The surface this nanobody covers on its target, a cyclic-phosphate processing Receiver domain-containing protein, is mostly helical. Tyrosines and small residues lie among charged side chains, with a polar loop alongside.

Target sequence: MIMGYQLFLDDIRYPSKYYSTEMVLCRSYDEAVKYVEEHGIPEFISFDHDLGDTSDNEKTGYSFAKFLIDYMIDNGISTEFKYNIHSSNPVGADNIDSYLKAGFKYLRENM

Starting nanobody: QVQLVESGGGLVQAGGSLRLSCAASRSGVSLLFVGWYRQAPGKQRELVADILLDGRTEYADSVKGRFTIARDNAKNTAYLQMNSLKPEDTAVYYCNAVLVSGELTMLWGQGTQVTVSS

Folding the sequences together gives this model.
């Protein structure tokens, strides 16, 4: 039986600012990717966009949204997760939302 | 119905260059996000590069500095310029795009073979 969990992706803030339930806190793209690879797709994800990555190849909440859709396609997972975007970056939030909506539609139509 | 059409693949010697193109099959669509993926036989598909509408890009570590993704919004086309090609770049390359043609839609191209000989 697969047990669900809730994931909060943010480099600085805490889930308790936004939610009353316990959540898995990931502070970076790499941490979140590792957690999903070990535990599967969460039931709920709260995304930040800006994750404080100063590298030449910056990873963001959008990068993680893309990883999730790719992971679901590659593993034949059609069960959609629920999500919220708690980012103060409106362009980043729109990009995450658009990508996830398009990805979920693709999964419904092709899986 | 809209399709993504890939071109530019082929056989090239190590050290050579190729440019892949990915175009929407009809006018009246807007590409929002474009990604190039590749898959070698027996391996998982991997993201190679992507580009957002605002021009922001992301690359796999294995291609950074050698490959460049670009877009021409007037032509609804994205390009992957592949320089300094290595035998390990041999794969089928797929275009993936999120576009608007009425609704948000995600599409995959048919794939184009890239073969890099030593």
């Amino acid at each position: 039986m697969i047990m669900g969990y809730q994931l909060f992706l943010d480099d600085i803030r805490y889930p308790s600012k936004y939610y009353s339930t316990e959540m898995v806190l990931c502070r970076s793209y790499d941490e979140a990717v590792k957690y999903v690879e070990e535990h599967g797709i969460p039931e709920f994800i709260s995304f930040d966009h800006d994750l404080g990555d100063t590298s030449d190849n910056e990873k963001t909440g959008y990068s993680f949204a893309k990883f999730l859709i790719d992971y679901m396609i590659d593993n034949g997972i059609s069960t959609e997760f629920k999500y919220n975007i708690h980012s103060s970056n409106p362009v980043g939030a729109d990009n995450i939302d658009s990508y996830l909506k398009a990805g979920f539609k693709y999964l419904r139509e092709n899986m | 119905q809209v399709q993504l059409v890939e071109s530019g693949g082929g056989l090239v010697q190590a050290g050579g260059s190729l440019r892949l193109s990915c175009a929407a099959s009809r006018s009246g669509v807007s590409l929002l996000f474009v990604g190039w993926y590749r898959q070698a036989p027996g391996k998982q598909r991997e993201l190679v590069a992507d580009i957002l509408l605002d021009g922001r890009t992301e690359y796999a570590d294995s291609v950074k500095g050698r490959f460049t993704i670009a877009r021409d919004n007037a032509k609804n086309t994205a390009y992957l310029q592949m320089n300094s090609l290595k035998p390990e770049d041999t794969a089928v390359y797929y275009c993936n795009a999120v576009l608007v043609s009425g609704e948000l839609t995600m599409l995959w191209g048919q794939g184009t073979q890239v073969t890099v000989s030593s």

At the start, binder F33 in CDR1 and V98 and M106 in CDR3 rest on the helices, while framework residues Y37 and R45 reach target D70 and D74. Numbering runs sequentially along each chain, without an antibody scheme. Every structure and every effect of an edit here is computed, not measured. Each variant is made from the best design so far, called the baseline, and compared with it.

## Variant 1: Two CDR2 acids

Q: Should I expect D50->H + E58->D to boost binding?

A: No, expect a steep decline. In the baseline, binder D50 forms a salt bridge with target K66, and binder E58 pairs with target K59 and hydrogen-bonds to S63. The variant cannot be placed reliably on the target. Disrupted charge pairing is a plausible cause, though neither edit is tested alone.

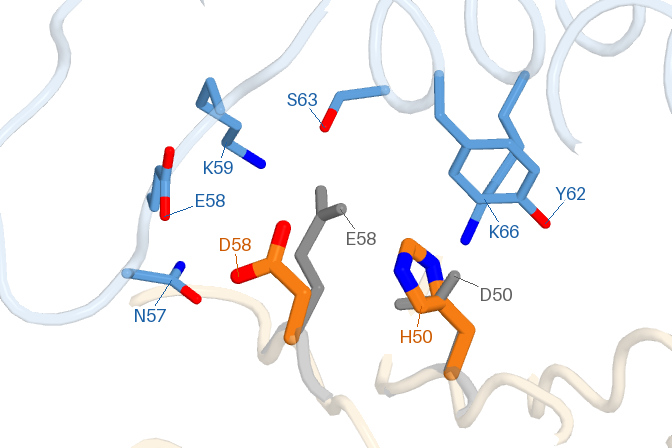
D50->H + E58->D laid onto the baseline pose, with old side chains gray, new ones orange, and target residues including K59, S63 and K66 blue. Dashes in these pictures mark polar contacts in a single prediction; the discussion ignores those that don't recur across predictions.

## Variant 2: Positions 53 and 105

Q: True or false: L53->N + T105->E strengthens predicted binding.

A: True, predicted binding improves. Binder position 53 goes from no consistent contact to grazing target N95. In CDR3, a hydrogen bond to target K105 becomes a salt bridge, although the new glutamate also sits near the like-charged target E109. Either edit could be responsible, and both enter the baseline.

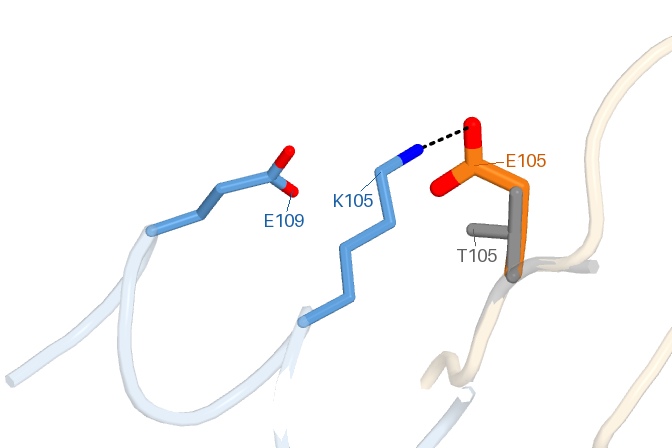
T105->E beside target K105 and E109.

## Variant 3: Neighbours in CDR2

Q: How is the computed favourability of binding affected by E58->N + Y59->W?

A: It goes up. Binder position 58 trades its hydrogen bond to target S63 for bonds to target N57 and the backbone of target E58. Binder W59 keeps the backbone bond to target N57 and adds packing against D56 and N57.

A neutral amide and a broad ring may suit this acidic loop, even though binder D50 loses its salt bridge and binder K64 leaves target N57. Both edits are kept.

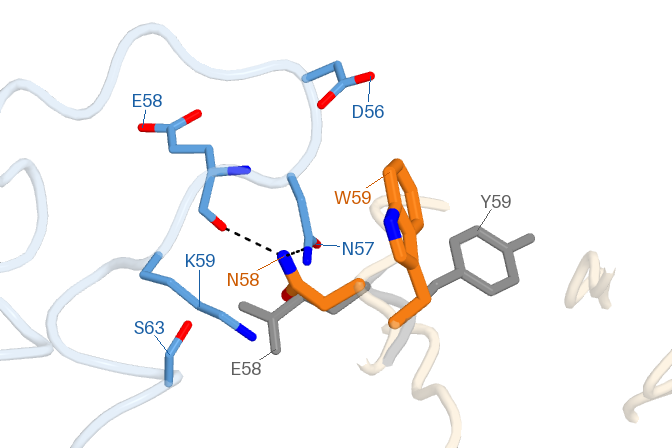
E58->N + Y59->W with target D56, N57, E58, K59 and S63.

## Variant 4: A ring in CDR3

Q: Would M106->Y strengthen the binder's modelled grip?

A: No, it is predicted to weaken it greatly. Binder M106 lies against target I69, Y99, A102, G103 and Y106. Tyrosine keeps those neighbours and adds I73, while binder Y37 and D50 gain polar links to target K66. These contacts don't explain the drop, but flexible methionine may fit where a rigid ring cannot settle.

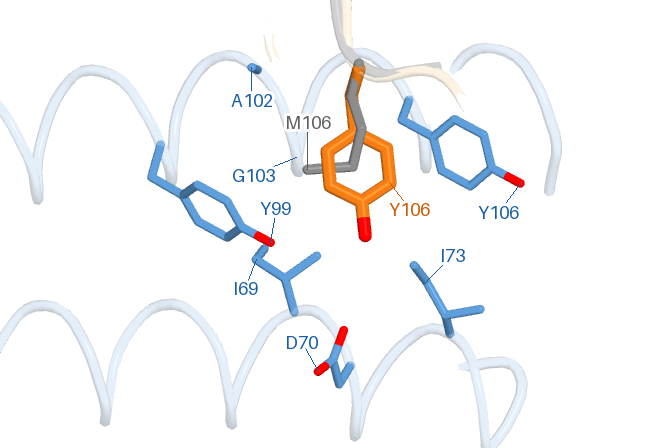
M106->Y among target I69, I73, Y99, A102, G103 and Y106.

## Variant 5: Position 52

Q: Is the L52->Y variant predicted to be a poorer binder than the baseline?

A: Yes, a far poorer one. At this CDR2 position, leucine and tyrosine both lean on target Y62, so the contacts leave the result unexplained. The extra bulk may be hard to accommodate.

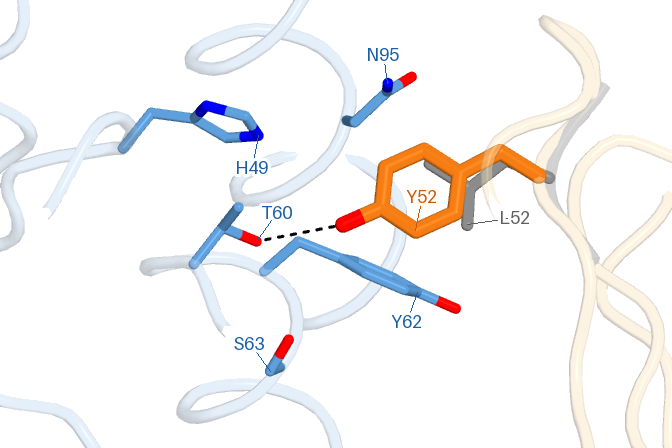
L52->Y near target H49, Y62 and N95.

## Variant 6: Position 104

Q: Should I expect L104->A to boost binding?

A: Yes, a boost is predicted. The CDR3 leucine rests against target S98, whereas alanine only brushes target A102 and K105. Binder D50 regains its salt bridge to target K66, and binder E105 loses both its bridge to target K105 and its closeness to E109. The smaller side chain may let the interface settle more comfortably. A104 joins the baseline.

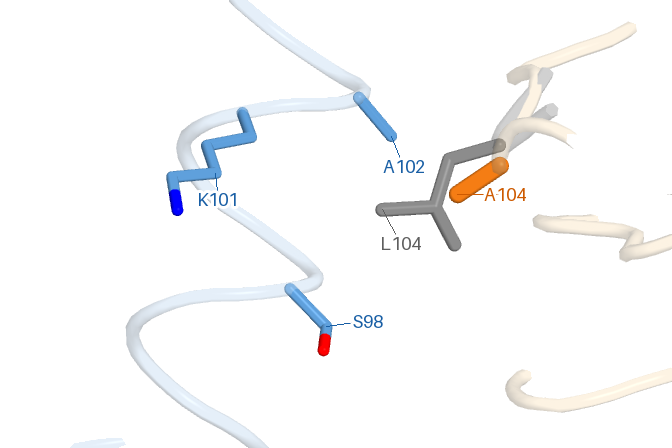
L104->A beside target S98, K101 and A102.

## Variant 7: Leucine in CDR1

Q: True or false: F33->L strengthens predicted binding.

A: False; predicted binding gets much weaker. Binder F33 spans target Y62, N95, S98 and Y99, and leucine no longer reaches S98. New links from binder N53 to target N95 and from binder E105 to target K105 don't compensate. This patch seems to need the size or flatness of a ring as well as hydrophobicity.

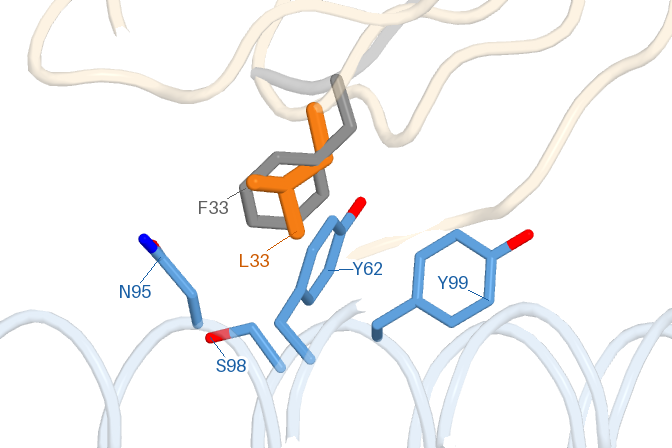
F33->L with target Y62, N95, S98 and Y99.

## Variant 8: Two valines

Q: How is the computed favourability of binding affected by F33->V + W59->V?

A: It falls sharply. Binder V33 keeps target Y62 and Y99 and picks up K66, but loses N95 and S98. Binder V59 gives up tryptophan's hold on target D56 and N57, and binder N58 loses its bond to the target backbone. Polar contacts appear elsewhere, but apparently cannot replace the two rings.

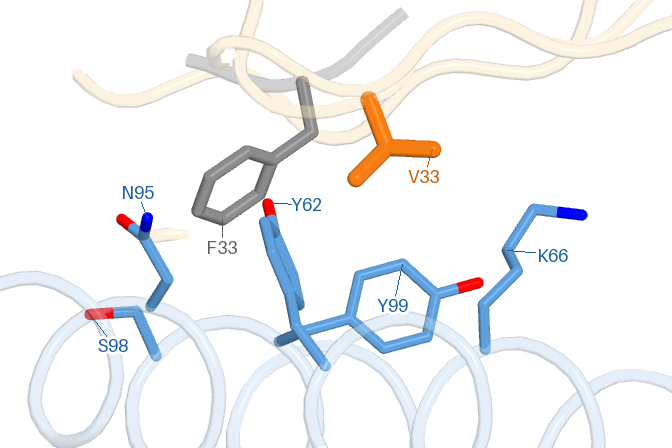
F33->V with target Y62, K66, N95, S98 and Y99.

## Variant 9: A hydroxyl and an isomer

Q: Would F33->Y + L52->I strengthen the modelled grip?

A: No, the predicted grip weakens. Binder I52 touches target Y62, as leucine does. Binder Y33 exchanges target N95 and S98 for K66, which binder D50 stops packing against, while binder N53 and R56 gain contacts. The added hydroxyl may shift the ring, but the isoleucine could also contribute.

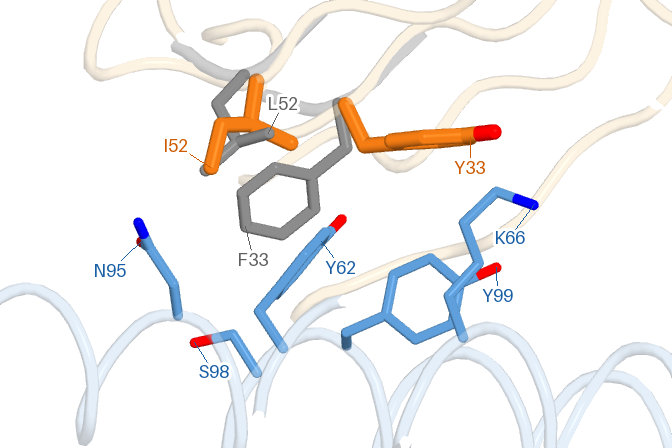
F33->Y + L52->I near target Y62, K66 and Y99.

## Variant 10: Positions 59 and 106

Q: Is the W59->D + M106->Y variant expected to bind more poorly than the baseline?

A: Yes, much more poorly. No dependable arrangement emerges to replace the loop contacts of binder W59 and the helix contacts of M106. M106->Y is already costly alone, and an aspartate near target D56 may add repulsion.

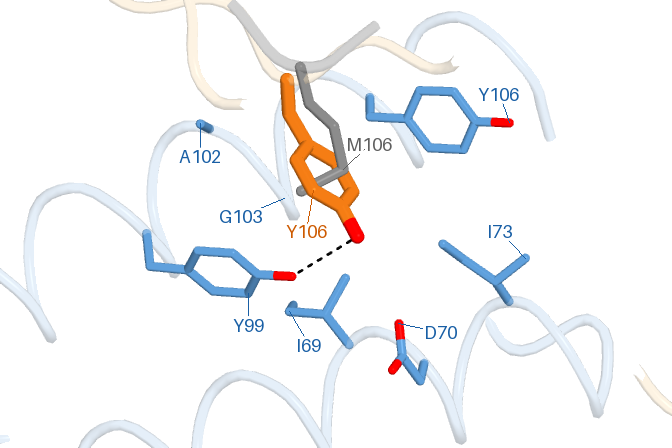
M106->Y near target I69, Y99 and Y106.

## Variant 11: Phenylalanine at 58

Q: Should I expect N58->F to boost binding?

A: No, expect a decline. Binder N58 hydrogen-bonds to target N57 and the backbone of target E58. Phenylalanine lies against that glutamate, but its side chain can make neither bond, which suggests that polar pairing matters more here than added surface.

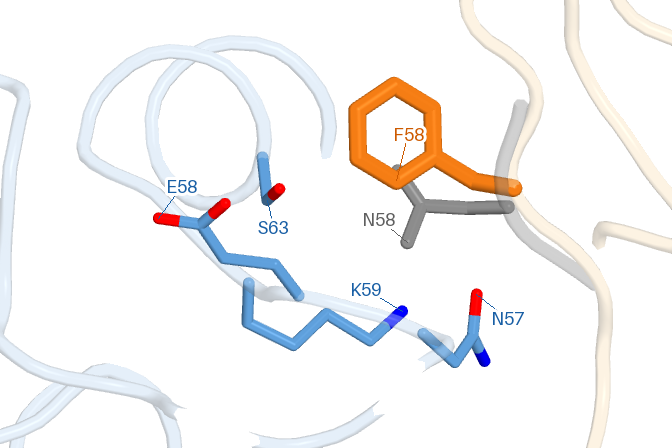
N58->F beside target N57, E58, K59 and S63.

## Variant 12: Positions 58 and 106

Q: True or false: N58->E + M106->Y strengthens predicted binding.

A: False; it is predicted to be far weaker. Returning binder position 58 to glutamate swaps its loop hydrogen bonds for one to target S63. The new tyrosine again adds target I73 to methionine's contacts. That edit could explain the drop by itself, so the glutamate's share is unclear.

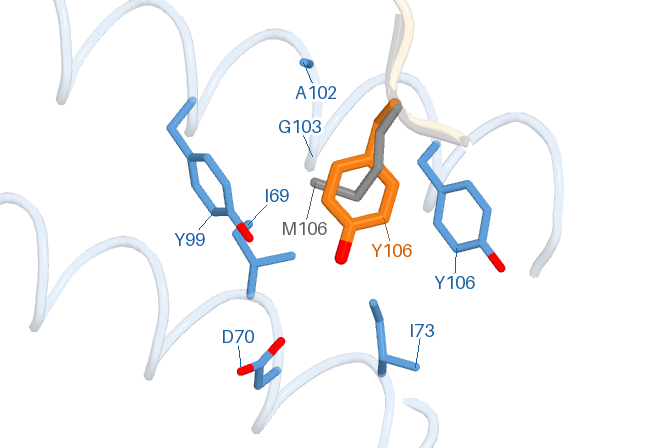
M106->Y with target I69, I73, Y99 and Y106.

## Variant 13: Two glutamates

Q: How is the computed favourability of binding affected by N58->E + M106->E?

A: It goes down steeply, and the binder's placement becomes uncertain. The edits remove the amide that bonds to the target loop and put a charge where methionine meets largely nonpolar surface. Burying a charge without a partner is generally expensive, and may be part of the cost here.

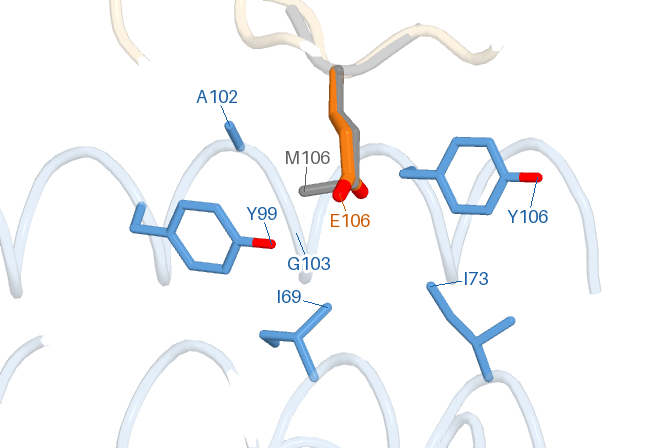
M106->E laid onto the baseline pose near target I69, Y99 and Y106.

## Variant 14: Positions 59 and 105

Q: Would W59->Y + E105->G strengthen the modelled grip?

A: No, the predicted grip is far weaker, with no trustworthy pose to inspect. In the baseline, binder W59 covers target D56 and N57, while binder E105 only skims target A102. Tyrosine may cover less of the loop and glycine may loosen CDR3, but their effects cannot be separated.

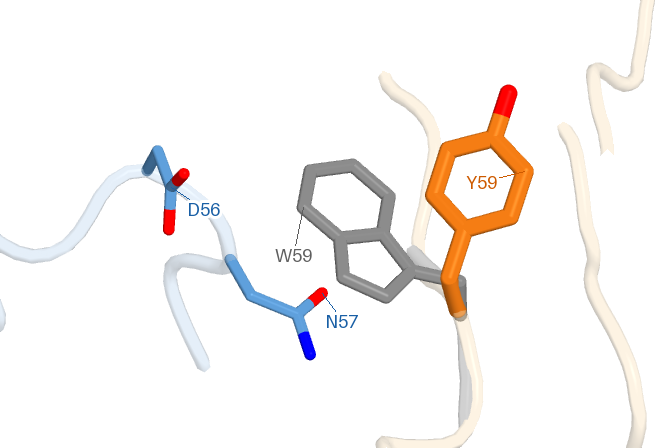
W59->Y laid onto the baseline pose beside target D56 and N57.

## Variant 15: Positions 33 and 103

Q: Is the F33->T + E103->W variant predicted to be a poorer binder than the baseline?

A: Yes, by a wide margin. Binder T33 hydrogen-bonds to target Y62 and still meets Y99, but loses N95 and S98. Binder position 103 goes from grazing target K105 to no lasting contact. Binder N58 and W59 also lose loop contacts, suggesting that the disturbance spreads into CDR2.

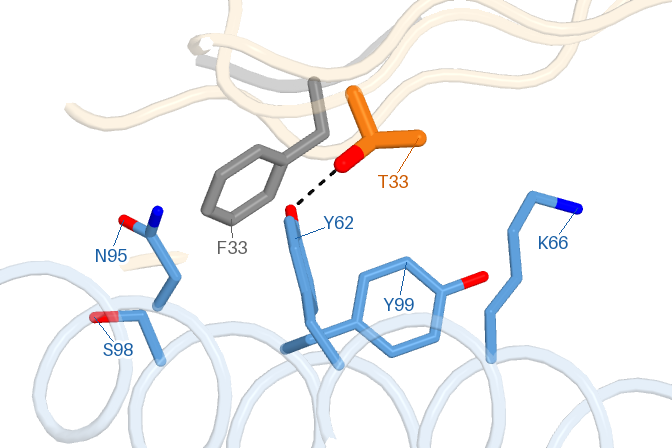
F33->T with target Y62, N95, S98 and Y99.

## Variant 16: Lysine in CDR1

Q: Should I expect F33->K to boost binding?

A: No, expect a large decline. This edit alone leaves the complex without a reliable pose. A flexible, charged lysine is probably a poor substitute for the flat, nonpolar ring that meets target Y62 and Y99.

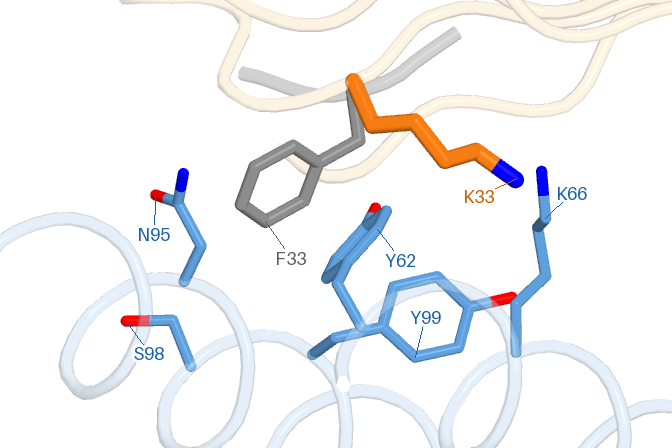
F33->K near target Y62, K66 and Y99.

## Variant 17: Positions 56 and 58

Q: True or false: R56->V + N58->H strengthens predicted binding.

A: False; predicted binding drops a long way. Binder R56 lightly touches target H49 and N95, while valine finds no regular partner. Binder H58 retains the bond to the backbone of target E58 but loses the one to target N57. That loss may matter, as may removing a positive charge near an acidic loop.

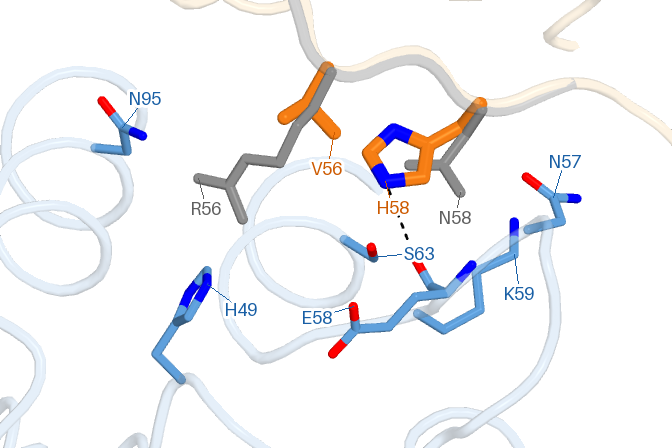
R56->V + N58->H with target H49, N57, E58 and N95.

## Variant 18: Two CDR3 tyrosines

Q: How is the computed favourability of binding affected by N96->Y + E105->Y?

A: It falls heavily. In the baseline, binder N96 just reaches target K66 and Y99, and binder E105 just reaches target A102. The variant has no convincing pose, so crowding by the larger rings is only a guess.

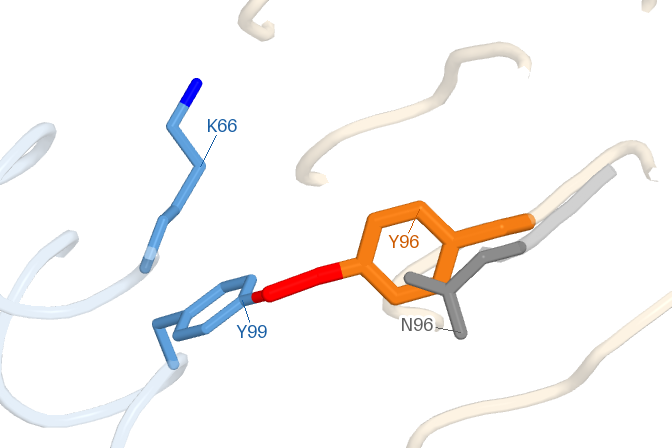
N96->Y beside target K66 and Y99.

## Variant 19: Two arginines

Q: Would N53->R + M106->R strengthen the modelled grip?

A: No, it is predicted to weaken it severely, leaving the docking uncertain. Binder N53 makes only glancing contact with target N95, whereas binder M106 is nestled against the helices. A charge in methionine's place is the likelier cause, though neither arginine is tested alone.

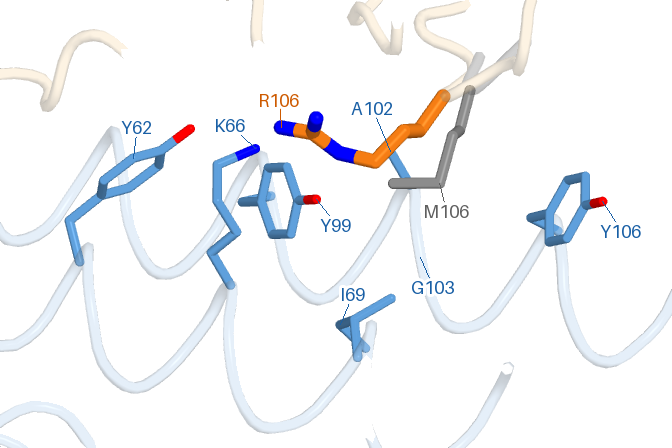
M106->R laid onto the baseline pose near target K66, I69, Y99 and Y106.

## What this target wants

The best design carries L53->N + E58->N + Y59->W + L104->A + T105->E. It is predicted to bind far better than the starting nanobody, and its interface is modelled with confidence.

Final sequence: QVQLVESGGGLVQAGGSLRLSCAASRSGVSLLFVGWYRQAPGKQRELVADILNDGRTNWADSVKGRFTIARDNAKNTAYLQMNSLKPEDTAVYYCNAVLVSGEAEMLWGQGTQVTVSS

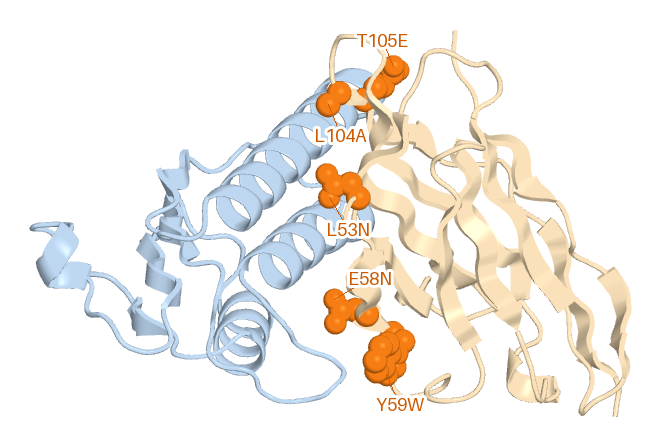
The final complex, with the target pale blue, the binder pale orange and side chains that differ from the start as orange spheres.

On the helices, the predictions favor two well-fitted nonpolar side chains. One is phenylalanine at binder position 33, across target Y62, N95, S98 and Y99. The other is methionine at binder position 106, against target I69, Y99, A102, G103 and Y106. Every variant that replaces either fares worse. Binder L52, V98 and W108 extend this packing, though the last two are never varied.

At the target's D56 to E58 loop, the predictions favor a neutral hydrogen-bonding asparagine at binder position 58 together with a broad tryptophan at 59. In CDR3, they prefer alanine to leucine at 104. Polar links complete the modelled interface, with binder D50, R45, K64 and Y37 meeting target K66, D74, D56 and D70 respectively, although none is tested in isolation.

The predictions argue against charges at binder positions 33 and 106, smaller side chains at 33 and 59, tyrosine at 52 or 106, and phenylalanine at 58, with the evidence on position 59 and on charge at 106 coming only from paired edits. On this surface, they appear to reward a side chain's fit more than the number of neighbours it touches.